Reading an antibody interface on TsaE

The target is TsaE, a tRNA threonylcarbamoyladenosine biosynthesis protein from a Clostridiaceae bacterium. Its site combines a helix near the C-terminus, the end of an earlier helix and neighbouring loops. The binder is an antibody Fv.

Target sequence: MNQDPLKVLCPVSESPEATERIGRSLGSLLMPGDIVLLDGDLGAGKTVLTRGIASGLGLKPDVASPTYTLVFEHEAEGRGTDLFHFDVYRITGTEEFLSSGLDEYFERGGVCVIEWGTKVEEALPVEPIRAWLKGTGAERTICLRFPAGDEMRLARFRELLTNQPGIRL

Starting design: VH: QVQLVESGGGVVQPGRSLRLSCASSGFTFSNYFMHWVRQPPGKGLEWVAFITSKLNDQYYSDSVKGRFTISRDNSKNTVYLQMNSLRAEDTALYYCARNPSEDTWEFYFDYWGQGTLVTVSS VL: EIVLTQSPSSLSASVQDRVTITCRASQVISRRLAWFQQKPGKAPKLLIYAASTLASGVPSRFRGSGSGTDFTLTISSLQPEDFATYYCQQYNKLPLTFGGGTKVDIK

Modelled complex:
């Protein structure tokens, strides 16, 4: 259990459904302009977590990874928040990200979720929420770090995860 | 209906300790984050600390870190502020304040007590 | 920490006047701003949250507006009970911070 003064929280998810619930709890706290970086091995659950995030933003949770198209747009139909879901696995770094015009999504008033996003960290206009997913089998350790000064959101996120099925803090 | 009542204020010398209490009623206390906010006489408002509702995570302003401790007892519907190593600049009216409902992510103060005065002077 | 600068620090107005109070944040705080009214010897009372949403029981003559860094509290027709000190408060980041206050006196 990590109670790091760097504001890292590492819940353990016991199933894909629990991973999705963690994502939903996180998504419910996201605001337009937020950026979430997701990292972890192939198959670690980044897209499952993103599906949860989409649900928490008030979007339909029909999310697939945009590995080949680089970005999928999920536009809200009501009071939800737009989601721009990136997969930058095939991008070499910040220079290619910027020359491809992908940074224009940061100005569109939605939430950006970037799989493999550490590679493009220098392109970001704001400090992101970071998530690292690790594990094999059914369980995942999902570590999250919130930006400096974001202790209120971290506090609320911890409370949301309390007593949820398949989630251990 | 919602009621917050602070107590434990008084006059103390610098370097001494004081413990404030805030008794609450009229709401499900264990579902709400609670704050202490202070106001020096004739001056503005300064946030001091907050505590979460179930996990008891504690957060402090820099001016009181290491000297003050916020705590709560959900069975008594009470939040506390233990104030150690008091300084003259801690002289203020201390308010207990409720964070709005457990269903929001916003951090403002929808209900306040009437405050308890702490005076630190030699 | 985020500094909130209120203007003016004090003002005098007559009953029925339109009163405007500003609050400027040192950083972008989106719409995470609340306004409070405090009368002498009383605890602050919540007026507005989320920059523009009236709290329950607050008269419609109070209006909040703004986003980002620049915010305004407007009282469209000042009433005798509105003479008080007004504070803005941000909740975008810890520490939670207040403006310095605006005292509204009767002319």
């Amino acid at each position: 259990m990590n109670q790091d003064p760097l504001k890292v929280l590492c819940p353990v998810s016991e199933s894909p459904e629990a991973t999705e619930r963690i994502g939903r709890s996180l998504g419910s706290l996201l605001m337009p302009g937020d950026i979430v970086l997701l990292d972890g091995d192939l198959g670690a659950g980044k897209t499952v977590l993103t599906r949860g995030i989409a649900s928490g933003l008030g979007l339909k949770p029909d999310v697939a990874s945009p590995t080949y198209t680089l970005v999928f747009e999920h536009e809200a139909e009501g009071r939800g928040t737009d989601l721009f879901h990136f997969d930058v696995y095939r991008i070499t770094g910040t220079e290619e990200f910027l020359s491809s015009g992908l940074d224009e999504y940061f100005e569109r008033g939605g939430v950006c979720v970037i799989e493999w996003g550490t590679k493009v960290e220098e392109a970001l206009p704001v400090e992101p929420i970071r998530a690292w997913l690790k594990g094999t089998g059914a369980e995942r350790t999902i570590c999250l770090r919130f930006p400096a000064g974001d202790e209120m959101r971290l506090a609320r996120f911890r409370e949301l995860l309390t007593n949820q099925p398949g989630i251990r803090l | 209906q919602v009621q917050l009542v602070e107590s434990g204020g008084g006059v103390v010398q610098p370097g001494r300790s004081l413990r404030l209490s805030c008794a609450s009623s009229g709401f499900t206390f264990s579902n709400y984050f609670m704050h202490w906010v202070r106001q020096p006489p004739g001056k503005g408002l300064e946030w001091v600390a907050f505590i979460t509702s179930k996990l008891n995570d504690q957060y402090y302003s820099d001016s009181v870190k290491g000297r003050f401790t916020i705590s709560r007892d959900n069975s008594k519907n009470t939040v506390y502020l233990q104030m150690n190593s008091l300084r003259a600049e801690d002289t203020a009216l201390y308010y207990c304040a409720r964070n709005p409902s457990e269903d929001t992510w916003e951090f403002y103060f929808d209900y306040w007590g009437q405050g308890t005065l702490v005076t630190v002077s030699s | 920490e985020i500094v909130l600068t209120q203007s003016p620090s004090s003002l005098s107005a007559s009953v029925q006047d339109r009163v405007t109070i500003t609050c400027r944040a040192s950083q972008v705080i989106s719409r995470r701003l609340a306004w409070f009214q405090q009368k002498p010897g009383k605890a602050p009372k919540l007026l507005i949250y989320a920059a523009s949403t009236l709290a329950s029981g607050v008269p419609s003559r109070f209006r909040g507006s703004g986003s980002g860094t620049d915010f305004t509290l407007t009282i469209s027709s000042l009433q005798p009970e509105d003479f008080a000190t007004y504070y803005c408060q941000q909740y975008n980041k810890l520490p939670l911070t207040f403006g310095g206050g605006t005292k509204v006196d009767i002319k």

All structures and binding changes here come from a computer model that predicts and scores interfaces, and none is measured. H: and L: mark the binder's heavy and light chains, each numbered sequentially, and unprefixed residues belong to the target. A script picks the mutations, and each candidate is built on and compared with the incumbent, the best design so far.

At the start, CDR-H2 hydrogen-bonds to E159 and forms a salt bridge with R158. CDR-H3 and CDR-L3 meet around M152, and the backbone of L:L94 bonds to that of G149.

What happens with H:D103P and H:T104R in CDR-H3? The pair is predicted to strengthen binding and becomes the incumbent. Position 103 has no lasting target contact before or after, while 104 trades a backbone hydrogen bond with R156 for a faint touch on S28. H:S53 gains a backbone bond to E159, and H:F50 shifts from A155 to M152. Proline may steady the loop, but neither mutation is tested alone.

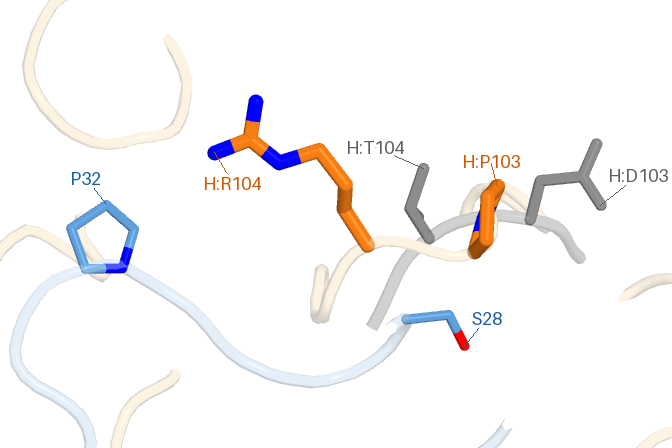
H:T104R and H:D103P near S28 and P32, with the old binder laid onto the new pose, old side chains gray, new ones orange and target residues blue. Each close-up shows one of several predicted models, with close polar atoms joined by dashes; only those that persist from model to model count as bonds in the text.

Suppose H:P103D and H:R104T reverse those changes, with H:W105Y added? This candidate scores below the incumbent. Tyrosine contacts L29, M152 and R153, where tryptophan lay against M31. Threonine recovers its bond to R156, but H:S53 loses its backbone bond to E159. Undoing the earlier pair could account for the loss, so tyrosine cannot be judged yet.

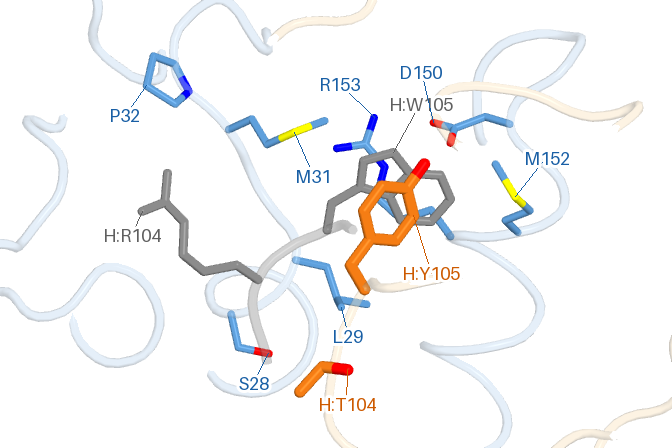
H:W105Y and H:R104T with S28, L29, M31, M152 and R153.

How does H:F50L in CDR-H2 fare? The score is essentially level, so the incumbent stays. Leucine rests against M152 as phenylalanine did, suggesting that a hydrophobic side chain serves here without needing a ring.

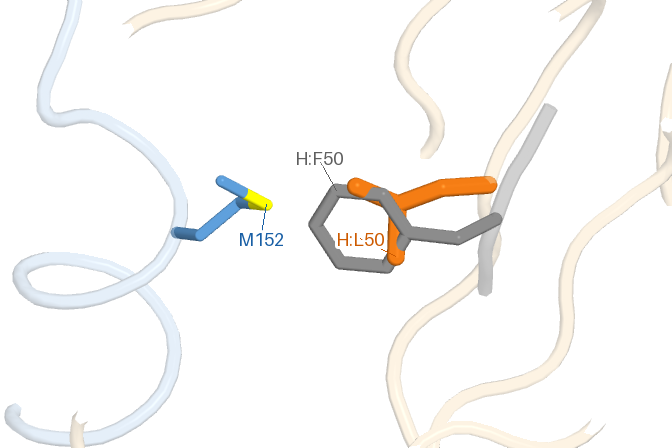
H:F50L beside M152.

What about H:F107W in CDR-H3 with L:R32W in CDR-L1? The result is a predicted loss. H:W107 keeps M152 and adds R156, while L:W32 keeps M31 and removes a positive charge near R153. That sounds helpful, yet H:F50 loses M152. The bulky rings may crowd the interface, though the contacts do not settle it.

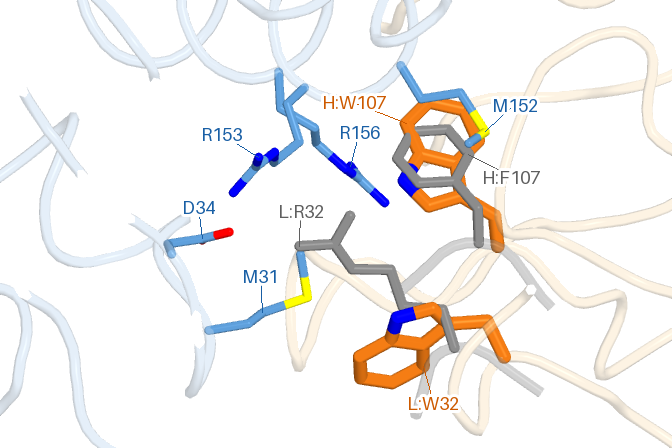
H:F107W and L:R32W with M31, D34, M152, R153 and R156.

Where do H:D57E, H:P103D and H:W105Y lead? Together they are inferior by the score. The longer acid at 57 keeps the R158 salt bridge, H:D103 bonds to S28 through the backbone, and tyrosine again trades M31 for L29, M152 and R153. However, H:R104 comes near the like charge of R79, and H:S53 again loses its backbone bond to E159. Both candidates restoring H:D103 fall behind, but both also carry the tyrosine.

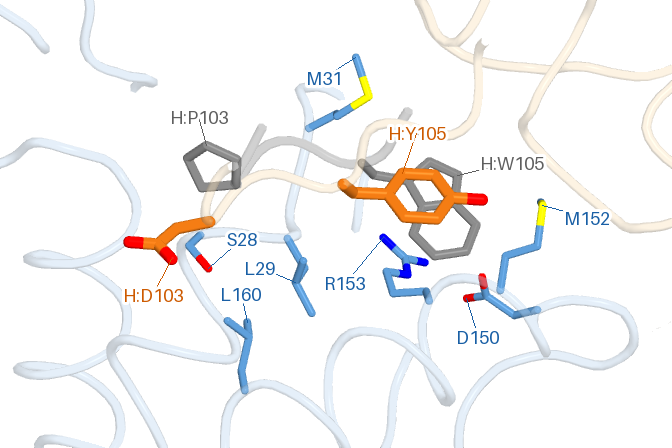
H:W105Y and H:P103D with S28, L29, M31, M152 and R153.

What follows from H:S53P and H:K54E in CDR-H2, plus L:L96W in CDR-L3? They are predicted to weaken binding greatly, and the model cannot place the binder reliably. Previously H:S53 and H:K54 bonded to E159, and L:L96 touched M152. Proline has neither a hydroxyl nor a backbone NH to donate, glutamate could repel E159, and tryptophan could crowd M152. Any of these might be responsible.

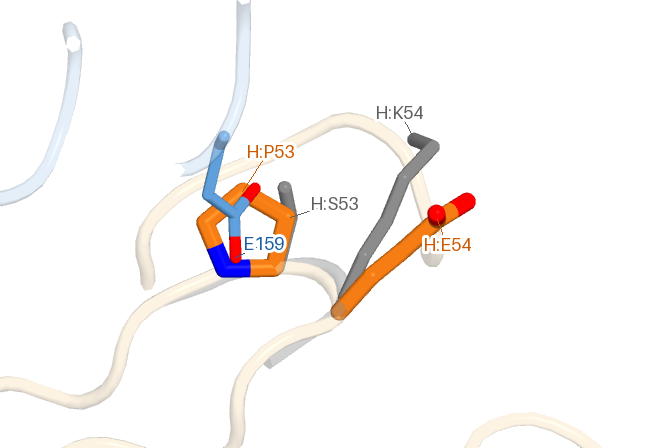
H:K54E and H:S53P near E159, with the variant laid onto the earlier pose.

And H:T52M, H:S53P and H:L55M, all in CDR-H2? This candidate scores far below the incumbent, with an uncertain placement. All the replaced residues hydrogen-bonded to E159, and H:L55 also leaned on R158. Losing the hydroxyls at 52 and 53 plausibly deprives the carboxylate of partners.

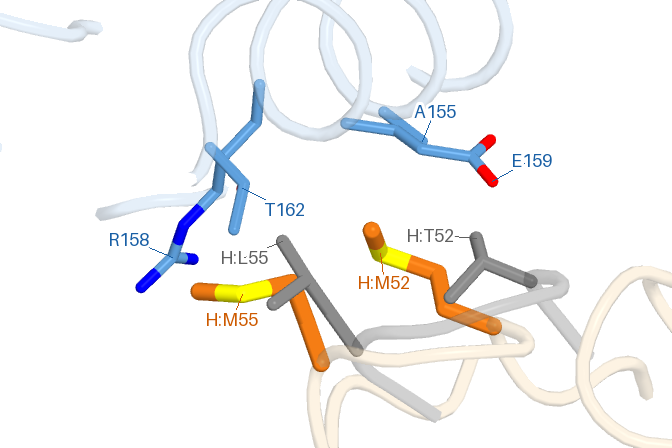
H:L55M and H:T52M with A155, R158, E159 and T162.

What does H:F33L do in CDR-H1? Predicted binding hardly moves, and the mutation is not kept. Phenylalanine spanned A155, R156 and E159, whereas leucine reaches only R156. H:S101 gains a backbone bond to R156 and H:F107 reaches R153, perhaps compensating. The ring seems dispensable.

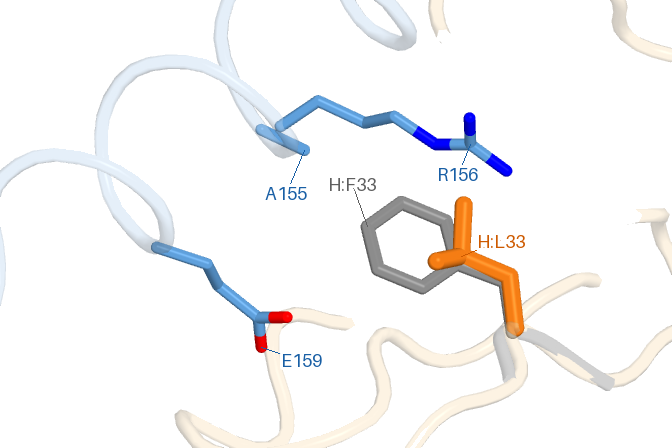
H:F33L with A155, R156 and E159.

How do H:R104F, H:F107L and L:K93D combine? They bring a large predicted loss and leave no dependable model of the complex. The original residues lay by S28, M152 and G149, respectively. A charge is removed, a ring is lost and another charge is reversed, so the cause cannot be singled out.

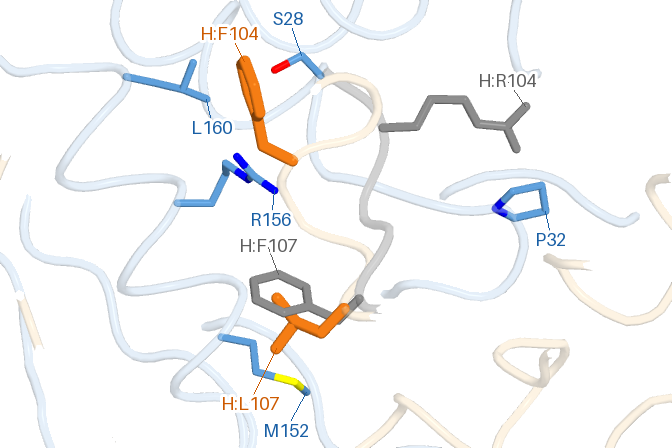
H:R104F and H:F107L near S28, M152 and R156, with the variant laid onto the earlier pose.

What of L:Y91F in CDR-L3? It scores about even with the incumbent and is set aside. Either ring only grazes M152, so the hydroxyl appears to contribute little.

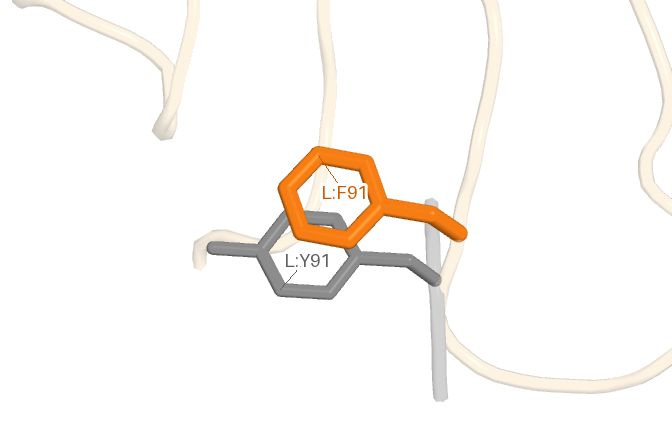
L:Y91F, with no target residue close enough to draw.

Suppose L:Y91W comes with H:T52R? The pair is far inferior by the score, and the binder's position becomes unclear. Arginine might seem a natural partner for E159, but it is much longer than the threonine that bonded there and may not fit. Tryptophan, replacing a ring that only brushed M152, could also be too large.

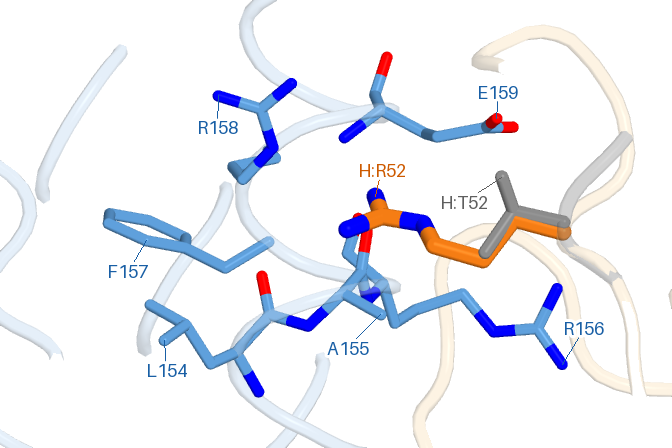
H:T52R beside the stretch from L154 to E159, with the variant laid onto the earlier pose.

What comes of H:N99L in CDR-H3? It is predicted to strengthen binding and joins the incumbent. Asparagine lightly touched R156, and leucine lightly touches both R156 and M152. H:F107 gains R153, but that also happened in candidates with level scores. The mutation stands alone and earns the credit, perhaps because a nonpolar side chain suits the space near methionine or supports the loop.

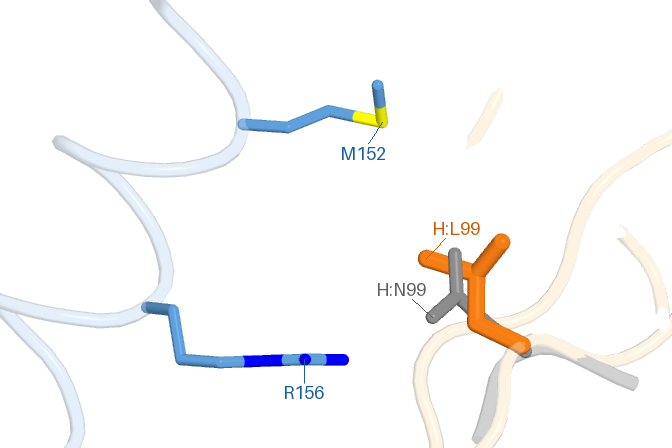
H:N99L with M152 and R156.

How does H:Y59V, beside CDR-H2's contact with R158, compare? There is no clear predicted change, and tyrosine stays. Valine gives up the ring's contacts with E151 and A155, so these apparently add little.

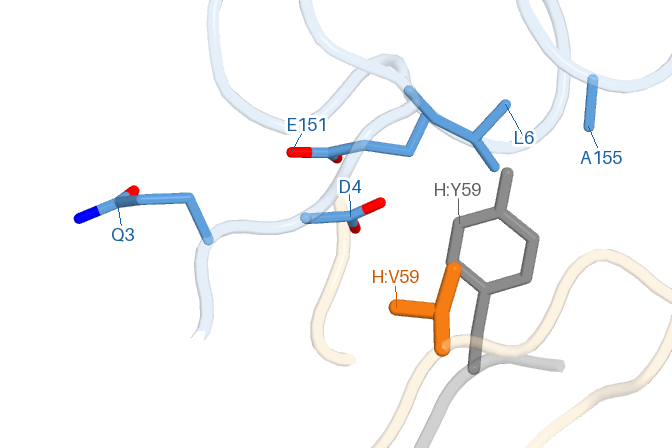
H:Y59V near Q3, E151 and A155.

And H:Y59R with H:E106I in CDR-H3? This pair scores below the incumbent. Arginine keeps E151 but loses A155, while position 106 skims R156 before and after. Since valine was tolerated at 59, losing the ring is an unlikely explanation. Both mutations make the binder more positive, which may suit this arginine-rich helix poorly.

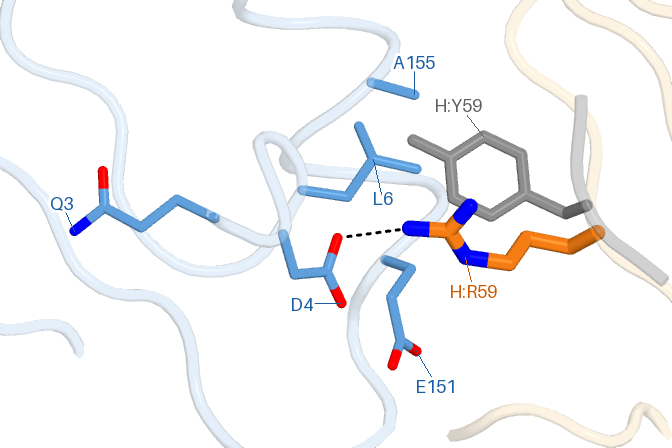
H:Y59R near Q3, E151 and A155.

What happens under H:F107K and L:R32V? They are predicted to weaken binding. Valine retains M31, but lysine holds none of phenylalanine's contacts with M152, R153 and R156, perhaps because a positive charge is unwelcome among arginines. H:R104 also loses the bonds it has formed with S28 and R156, although H:S101 and H:E102 gain backbone bonds to R156.

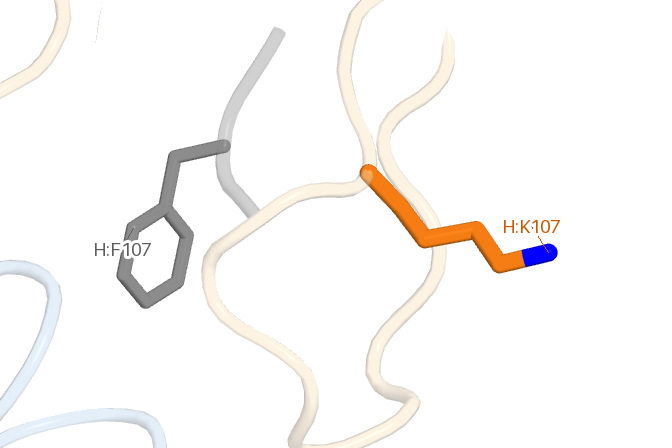
H:F107K, with the old binder laid onto the new pose and no target residue close enough to draw.

What about H:F33E, H:T52S and H:W105Y together? They give a predicted gain and are carried forward. Glutamate replaces the ring's contacts with A155 and R156 with a salt bridge to R156. Serine preserves the hydrogen bond to E159, and tyrosine keeps M31 while adding L29. H:E106 gains a backbone bond to R156, and A155 exchanges H:Y59 for H:F50 and H:D57. The salt bridge is an appealing explanation, but no candidate isolates it. Tyrosine, twice part of a loss, here accompanies H:P103.

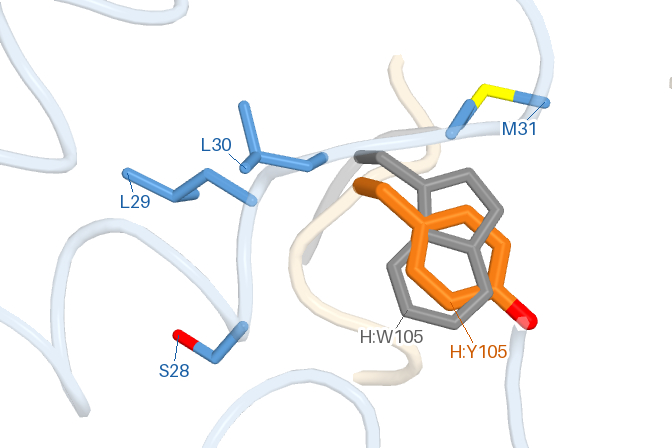
H:W105Y with S28, L29, L30 and M31.

This design is the overall best, scoring far above the start with a confidently predicted interface. It carries H:F33E, H:T52S, H:N99L, H:D103P, H:T104R and H:W105Y, with the light chain unchanged.

Final design: VH: QVQLVESGGGVVQPGRSLRLSCASSGFTFSNYEMHWVRQPPGKGLEWVAFISSKLNDQYYSDSVKGRFTISRDNSKNTVYLQMNSLRAEDTALYYCARLPSEPRYEFYFDYWGQGTLVTVSS VL: EIVLTQSPSSLSASVQDRVTITCRASQVISRRLAWFQQKPGKAPKLLIYAASTLASGVPSRFRGSGSGTDFTLTISSLQPEDFATYYCQQYNKLPLTFGGGTKVDIK

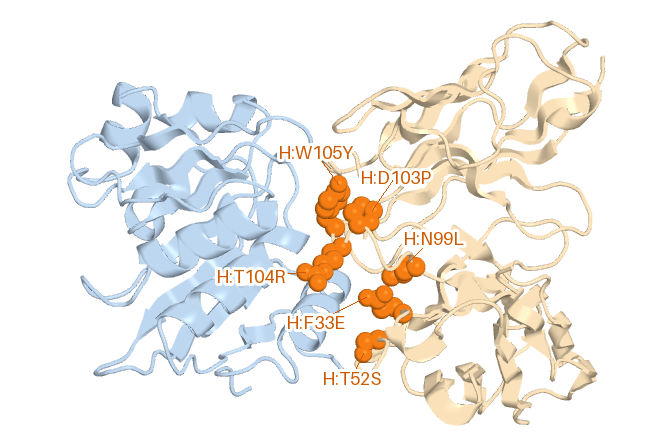
The final complex, with the target pale blue, the binder pale orange and side chains that differ from the start as orange spheres.

So what does this target want? The predictions favor small hydroxyl side chains at H:52 and H:53, which join the backbone of H:54 and H:55 in holding E159. They favor acids at H:33 and H:57 facing R156 and R158. Around M152 they favor hydrophobic residues: phenylalanine at H:107, phenylalanine or leucine at H:50, and leucine at H:99, L:94 and L:96. The best CDR-H3 has proline at H:103, arginine at H:104 reaching S28, and tyrosine at H:105 against L29 and M31.

The predictions tolerate valine at H:59 and phenylalanine at L:91. They disfavor designs with long side chains at H:52, proline at H:53, or replacements for H:F107 and L:R32, and they hint against added positive charge near the arginine-rich helix. Each of these warnings rests on combined mutations, so individual blame remains uncertain.